A nanobody against a DUF4440 domain-containing protein

The surface this nanobody covers is largely nonpolar: a helical face lined with phenylalanine, methionine and alanine, a neighbouring strand, and proline-rich loops. It belongs to a DUF4440 domain-containing protein from Paramuricea clavata. All structures and outcomes here come from computational prediction, and none has been measured.

Target sequence: MADVKAELQSRVAKLGECFVDKKPEEIINFYTDDCRVLPPGAPAVQGKEALKAFFGAMMKFVEKVDKVENNVLEIISMDGDLATSMNTDTTYDADGKIVVTNKSLTVWKKVDGLWQIHWTAWNGDKAAPTPA

Starting nanobody: QVQLQESGGGLEQPGGSLRLSCATSGVTFGSFGLGWYRQAPGKQRELVATFIFAGTTFYADFVEGRFTISRDNAKNTVYLQMNGLRPEDTAVYYCHALLFDGGYAKVEDYWGQGTQVTVSS

Folding the sequences together gives this model.
């Protein structure tokens, strides 16, 4: 009996490595063809082609990112080839300083024996800075 | 229609401070990127600081903690507080927005006209 939480944890760990390696063409392979990604304060990104463009644009800003820690905290529900999890992620720069922390709700779909991200929404743990 | 208008540049002494402002219209603060680039004479335009989405900030290494990006959503304005200015900070500073159209897999850059920052001797 496979531990689904451990399997999802392995998937998000590899995803984090792809972000550090700045490989958007590999990142999109963690997502279903008809995925939907819901970033904070921006329109939904639908499908792998839009997602590739999304992550490619993000790479313009991530030169300082050294480490991404992704954690599956809890599987909220499971039914056949669908699973829903609560996750966190933390991004570090080369000096080991935390750049961002997020929490997320992720719907996974098992496609051809492999869990893929179908829908995900995230937001930061900290409010954006306001001017003094 | 996207409009970005910078202000707040000027001449300053080393160690001094300036606050740049960028008034925006046609840009949601939830856009993919909203921030600041600079271009010194004879050099390529380079990132200084930006918001990604509504909350994540990135700073170029040369900032070294001296600059802070912030925003006021009620005024549709993004700011760059520049402290500890050095002569190498002399450049035209541009407000930049990066808009993502998820339905068309398309990314568009928008630039303001720029504001000159000069740090003497």
């Amino acid at each position: 009996m496979a531990d689904v939480k451990a399997e999802l944890q392995s998937r998000v760990a590899k995803l984090g490595e792809c972000f550090v390696d700045k490989k958007p063409e590999e990142i999109i392979n963690f997502y279903t063809d008809d995925c939907r990604v819901l970033p904070p304060g921006a329109p939904a990104v639908q499908g792998k082609e839009a997602l590739k463009a999304f992550f490619g644009a993000m790479m313009k800003f991530v030169e300082k990112v050294d480490k991404v820690e992704n954690n599956v905290l809890e599987i909220i529900s499971m039914d056949g080839d669908l699973a829903t999890s609560m996750n966190t992620d933390t991004t570090y720069d080369a000096d080991g300083k935390i750049v961002v922390t997020n929490k997320s709700l992720t719907v996974w779909k098992k496609v051809d024996g492999l869990w893929q991200i179908h829908w995900t929404a995230w937001n930061g743990d900290k409010a954006a800075p306001t001017p003094a | 229609q996207v409009q970005l208008q910078e202000s707040g540049g000027g001449l300053e002494q080393p160690g001094g401070s300036l606050r740049l402002s960028c008034a925006t219209s046609g840009v949601t603060f939830g856009s993919f990127g909203l921030g600041w680039y600079r271009q010194a004479p004879g050099k390529q335009r380079e990132l200084v600081a930006t918001f990604i989405f509504a909350g994540t900030t990135f700073y170029a290494d040369f900032v070294e903690g001296r600059f802070t990006i912030s925003r006021d959503n009620a005024k549709n304005t993004v700011y760059l507080q520049m402290n500890g200015l050095r002569p190498e900070d002399t450049a035209v500073y541009y407000c930049h927005a990066l808009l993502f159209d998820g339905g068309y897999a398309k990314v568009e850059d928008y630039w303001g006209q720029g504001t000159q920052v000069t740090v003497s001797s």

Residues are numbered sequentially along each chain, without an antibody numbering scheme. Each candidate is made from the baseline, the best design so far, and compared with it.

The first candidate, I52L in CDR2, is a poorer predicted binder than the starting design. The isoleucine rests against F61 on the target's helical face. Leucine has the same volume but branches farther from the backbone, so shape may matter here, although the new pose is too uncertain to show how.

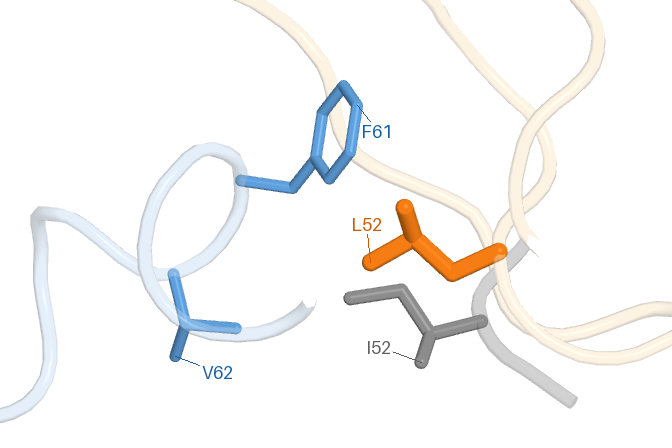
Binder substitution I52L beside target F61 and V62, with the old side chain gray, the new one orange and target residues blue. These views use one predicted model apiece and draw its polar contacts as dashes; the discussion ignores those that don't recur across predictions.

F58D, also in CDR2, is predicted to destabilize the complex. The phenylalanine covers target F61, V62 and V99. No reliable pose emerges with aspartate, but trading a ring for a charge on that greasy patch probably sacrifices packing and adds a desolvation cost.

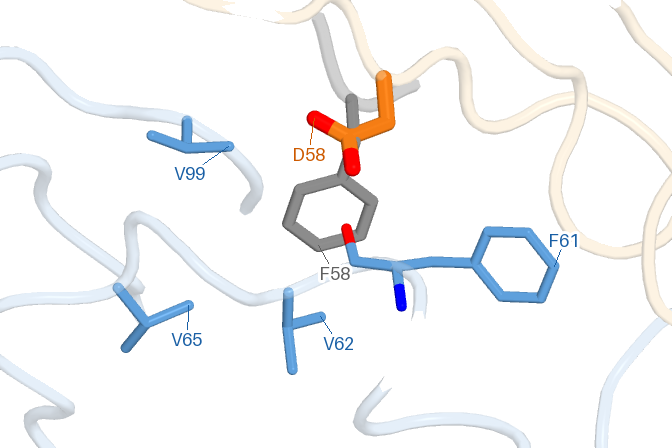
Binder F58D with target F61, V62, V65 and V99.

T56L in the same loop gives a poorer predicted binder. The small, partly polar threonine lies against target V100. Leucine might seem a natural partner for valine, yet it may be too bulky here; the candidate cannot be placed confidently enough to tell.

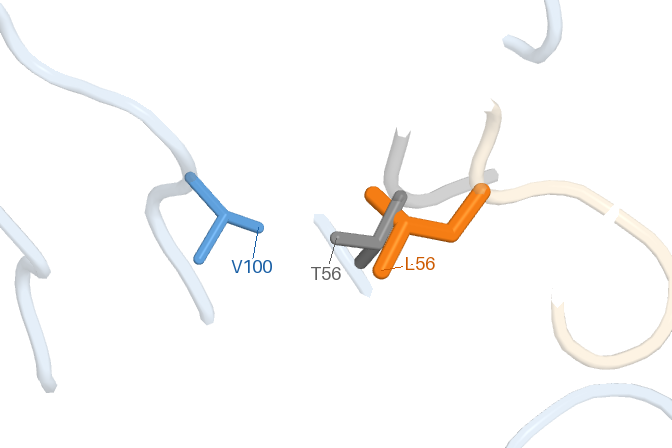
Binder T56L next to target V100.

The adjacent substitution G55S is predicted to stabilize the complex and enters the baseline. Glycine only grazes target A128, whereas serine packs against A127 and A128 and hydrogen-bonds to the backbone of K126. In the binder's framework, R71 gains contact with target A128 while L47 leaves target F61. A small polar side chain seems well suited to the accessible backbone of the target's C-terminal tail.

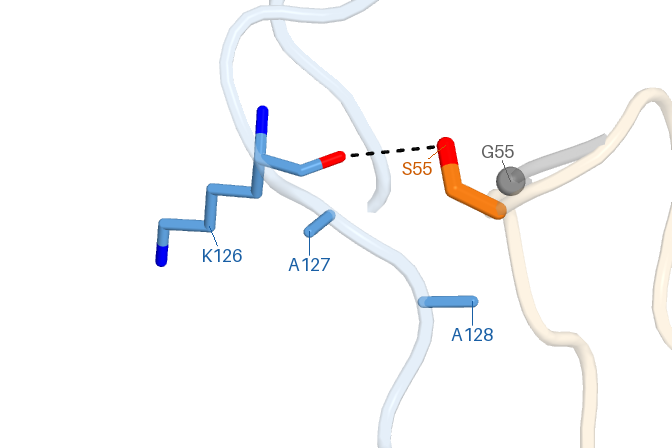
Binder G55S alongside target K126, A127 and A128.

I52T is predicted to destabilize the complex strongly. Threonine keeps isoleucine's branching but is smaller and would bring a hydroxyl to the contact with target F61. Lost hydrophobic packing is a plausible cause, though there is no trustworthy pose to confirm it.

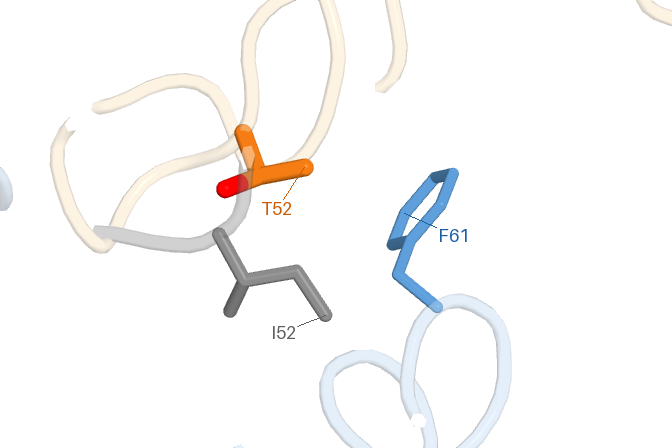
Binder I52T beside target F61.

Combining F53L in CDR2 with G103N in CDR3 gives a far better predicted binder, and both are carried forward. The phenylalanine touches target P39, P40, F54, M58 and W122; leucine keeps only P39 and F54. Binder position 103 exchanges a glancing contact with target A44 for one with A50.

Elsewhere in CDR3, Y104 gains a hydrogen bond to the backbone of target P43, F100 shifts from target V45 to A57, and D109 loses its salt bridge to target K60. The smaller leucine may let the loops settle better, or asparagine may restrain CDR3, but neither substitution can be credited alone.

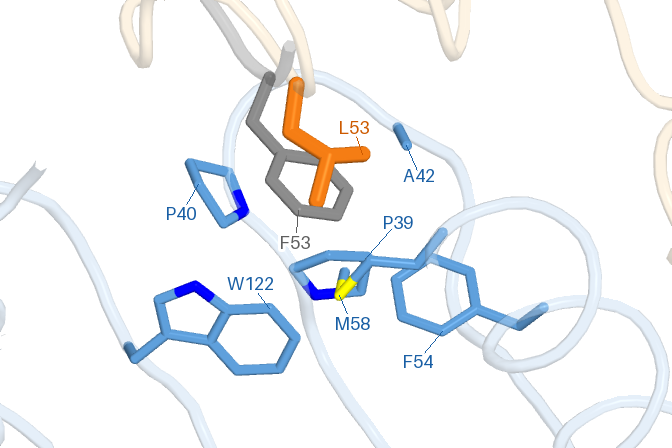
Binder F53L among target P39, P40, A42, F54, M58 and W122.

T56W is a poorer predicted binder than this new baseline. Tryptophan keeps the contact with target V100 and reaches F19 and V62, while binder S55 loses its packing against target A128. As with leucine here, extra bulk does not help, perhaps because it displaces CDR2.

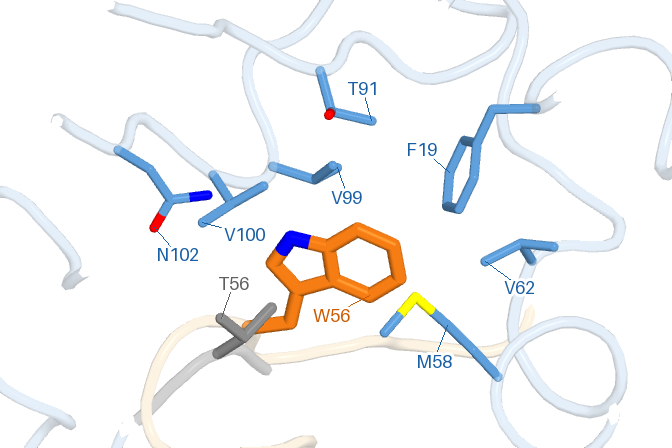
Binder T56W with nearby target residues, including F19, V62 and V100.

T57V with Y104L is predicted to destabilize the complex. Valine sits more closely against target P129 than threonine does. In CDR3, however, leucine finds no lasting contact, where tyrosine spans target P43, A44, V45, A50 and F54 and bonds to the P43 backbone. That loss is the likelier cause, though the pair does not isolate it.

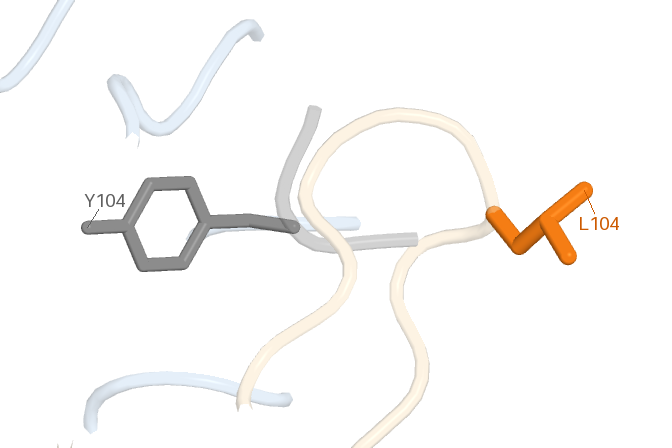
Binder Y104L, with the old binder overlaid on the new pose and no target residue near enough to draw.

The CDR1 substitutions G30Y and F32M leave predicted binding about the same, so the baseline stands. Tyrosine packs against target P43, where glycine only brushes G41 and A42. Methionine keeps the phenylalanine's target partners, F54, A57, M58 and F61. Binder D61 also comes near the like-charged target D95. The substitutions may each be neutral, or their effects may cancel.

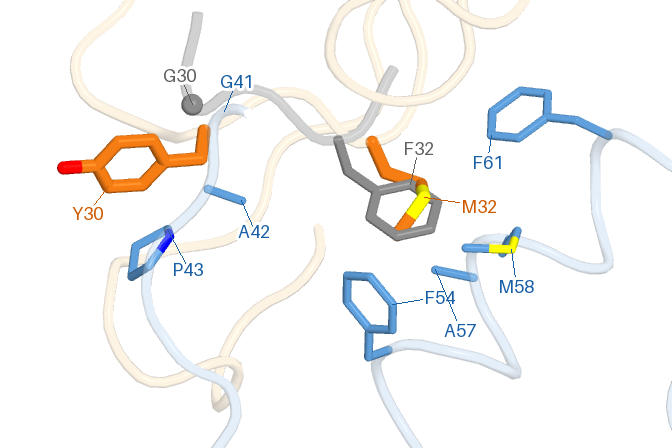
Binder G30Y and F32M with target G41, A42, P43, F54, A57, M58 and F61.

The candidate with I52F and G102W is a far poorer predicted binder. Phenylalanine reaches target M58 as well as F61, and tryptophan covers target P43, A44 and V45, a stretch that glycine hardly meets. Meanwhile binder F32 loses target M58 and F61, suggesting that the new ring at 52 crowds out an existing partner, though tryptophan may share the blame.

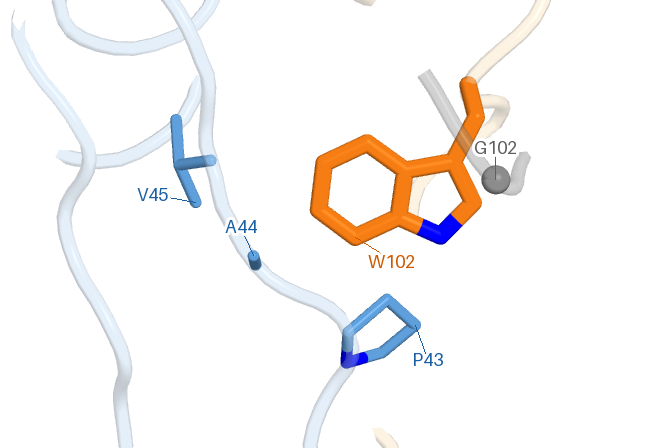
Binder G102W against target P43, A44 and V45.

Pairing I52F with N103I is predicted to destabilize the complex greatly. The new ring again meets target M58 and F61, and binder F32 again loses the latter. Isoleucine at 103 makes no persistent contact, and binder Y104 loses its hydrogen bond. The recurrence points toward crowding at 52, although I52F is never tested alone.

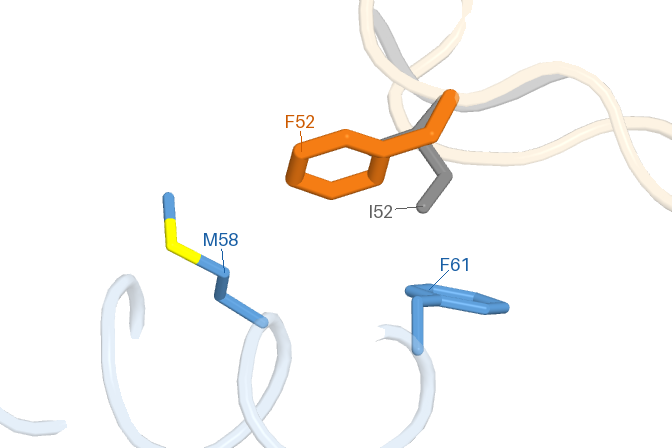
Binder I52F beside target M58 and F61.

L53F with N103E makes a much poorer predicted binder. The restored phenylalanine recovers target P40, M58 and W122, while glutamate lacks even asparagine's light touch on target A50. Binder Y104 loses both its packing and its hydrogen bond with target P43. This fits a preference for leucine at 53 despite its smaller footprint, but position 103 has again changed with it.

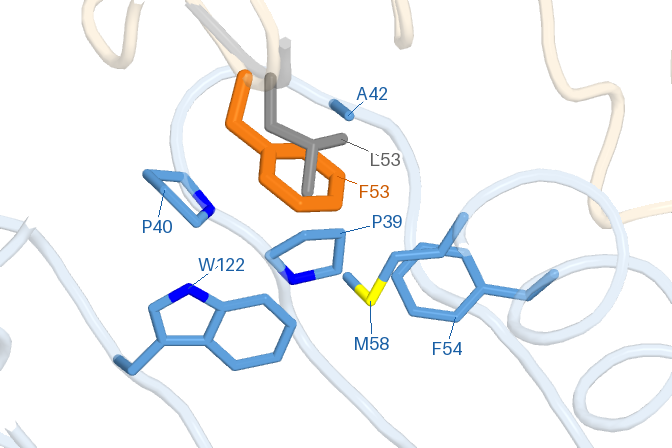
Binder L53F among target P39, P40, A42, F54, M58 and W122.

Together, A54T and S55G in CDR2 are predicted to destabilize the complex. Threonine packs against target G41, which alanine only skims, while glycine loosens the contact with target A128. Undoing the earlier gain from serine could account for the result, leaving the effect of threonine unresolved.

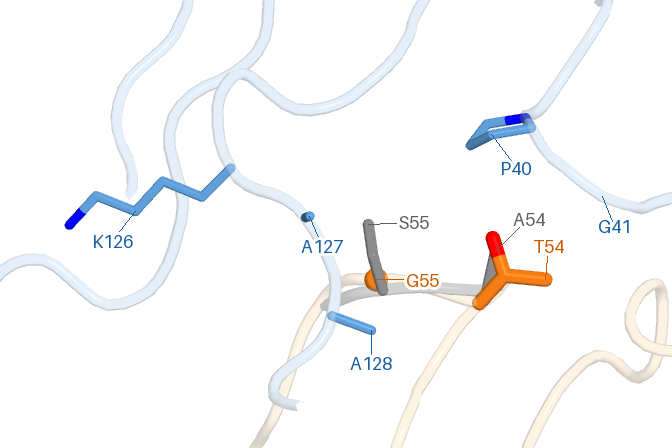
Binder A54T and S55G with target P40, G41, K126, A127 and A128.

Y104M on its own yields a poorer predicted binder. Methionine holds none of the tyrosine's contacts between the target's P43 loop and helix, so a flexible hydrophobic chain seems an inadequate replacement for the ring. Binder S55 regains its hydrogen bond to target K126, absent from the current baseline, without making up the loss.

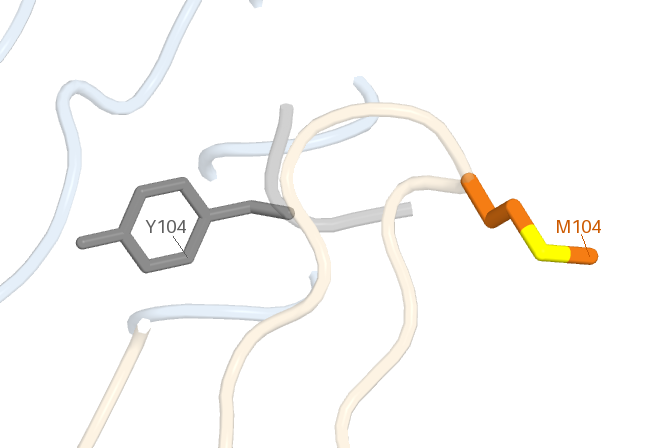
Binder Y104M, with the old binder superposed on the new pose and no target residue close enough to show.

G33A in CDR1 is predicted to stabilize the complex and joins the baseline. Glycine has no regular partner on the target, whereas alanine packs against target F61, with the other contacts preserved. The methyl group probably fills a small gap beside the ring, and it may also stiffen the binder's backbone.

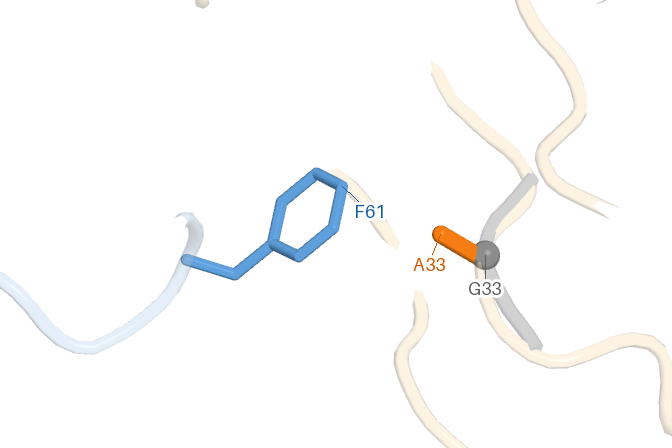
Binder G33A next to target F61.

F51G in CDR2 is a poorer predicted binder. The phenylalanine lies against target A128 and P129; glycine keeps neither contact, and binder S55 also slips from target A128. Aromatic rings pack well on proline, so this one probably helps hold the target's tail, and it may support CDR2 itself.

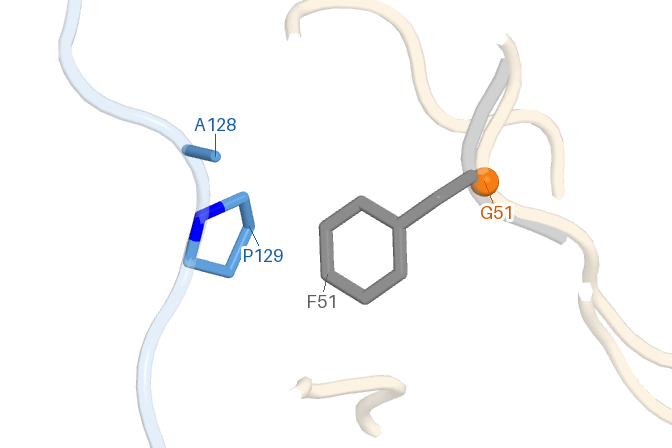
Binder F51G with target A128 and P129.

S31N with Y104F is predicted to destabilize the complex. In CDR1, a faint contact with target G41 becomes a hydrogen bond between backbones. Phenylalanine at 104 stays on target P43 and A44 but loses V45, A50, F54 and the bond to P43. This suggests that the tyrosine hydroxyl helps seat the ring, although S31N could contribute to the result.

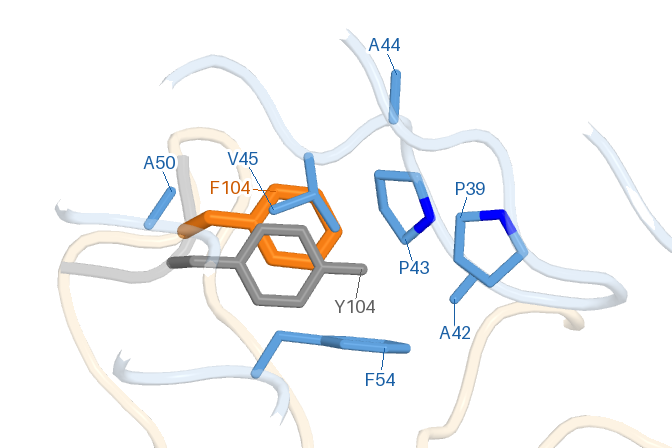
Binder Y104F with nearby target residues, including P43, A44, V45, A50 and F54.

Y104D gives a poorer predicted binder, leaving the baseline unchanged. Aspartate retains neither the tyrosine's packing nor its hydrogen bond to target P43. A short carboxylate is presumably ill suited to this nonpolar patch, and it cannot donate a hydrogen bond to a backbone carbonyl.

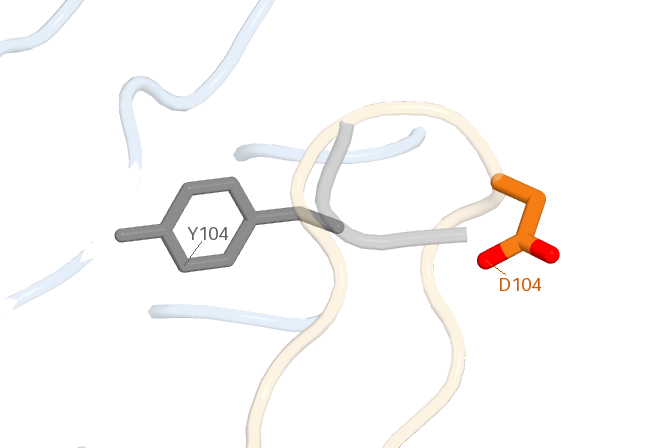
Binder Y104D, with the old binder laid over the new pose and no target residue within drawing distance.

The best design carries G33A, F53L, S55 in place of glycine, and G103N. It is a far better predicted binder than the starting nanobody, and its interface is modelled with confidence.

Final nanobody: QVQLQESGGGLEQPGGSLRLSCATSGVTFGSFALGWYRQAPGKQRELVATFILASTTFYADFVEGRFTISRDNAKNTVYLQMNGLRPEDTAVYYCHALLFDGNYAKVEDYWGQGTQVTVSS

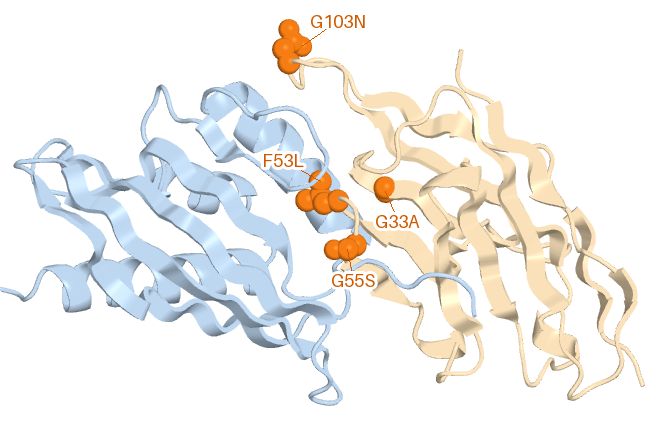
The whole final complex, with the target pale blue, the binder pale orange and side chains that differ from the start as orange spheres.

Against this target, the predictions favor closely fitted nonpolar side chains around target F61, supplied by binder F32, A33, T50, I52 and L98. Alanine is preferred to glycine at 33, and isoleucine at 52 fares better than leucine, threonine or either pair containing phenylalanine. Nearby, binder F58 covers a patch of target valines and is preferred to aspartate, while T56 is preferred to bulkier residues.

Between the target's P43 loop and helix, the favored residue is tyrosine at binder position 104, offering both a ring and a hydrogen-bond donor. Binder L53 and N103 are favored as a pair. Along the target's tail, the predictions prefer the binder's aromatic F51 and small polar S55 to glycine, with framework S70, R71, D72 and Y79 extending the contact.

The changes to avoid are those that put charge or polarity on the nonpolar patches, remove these rings, or enlarge side chains in CDR2 merely to touch more of the target. Several candidates with wider contacts are poorer predicted binders, while a single well-placed methyl group is predicted to stabilize the complex.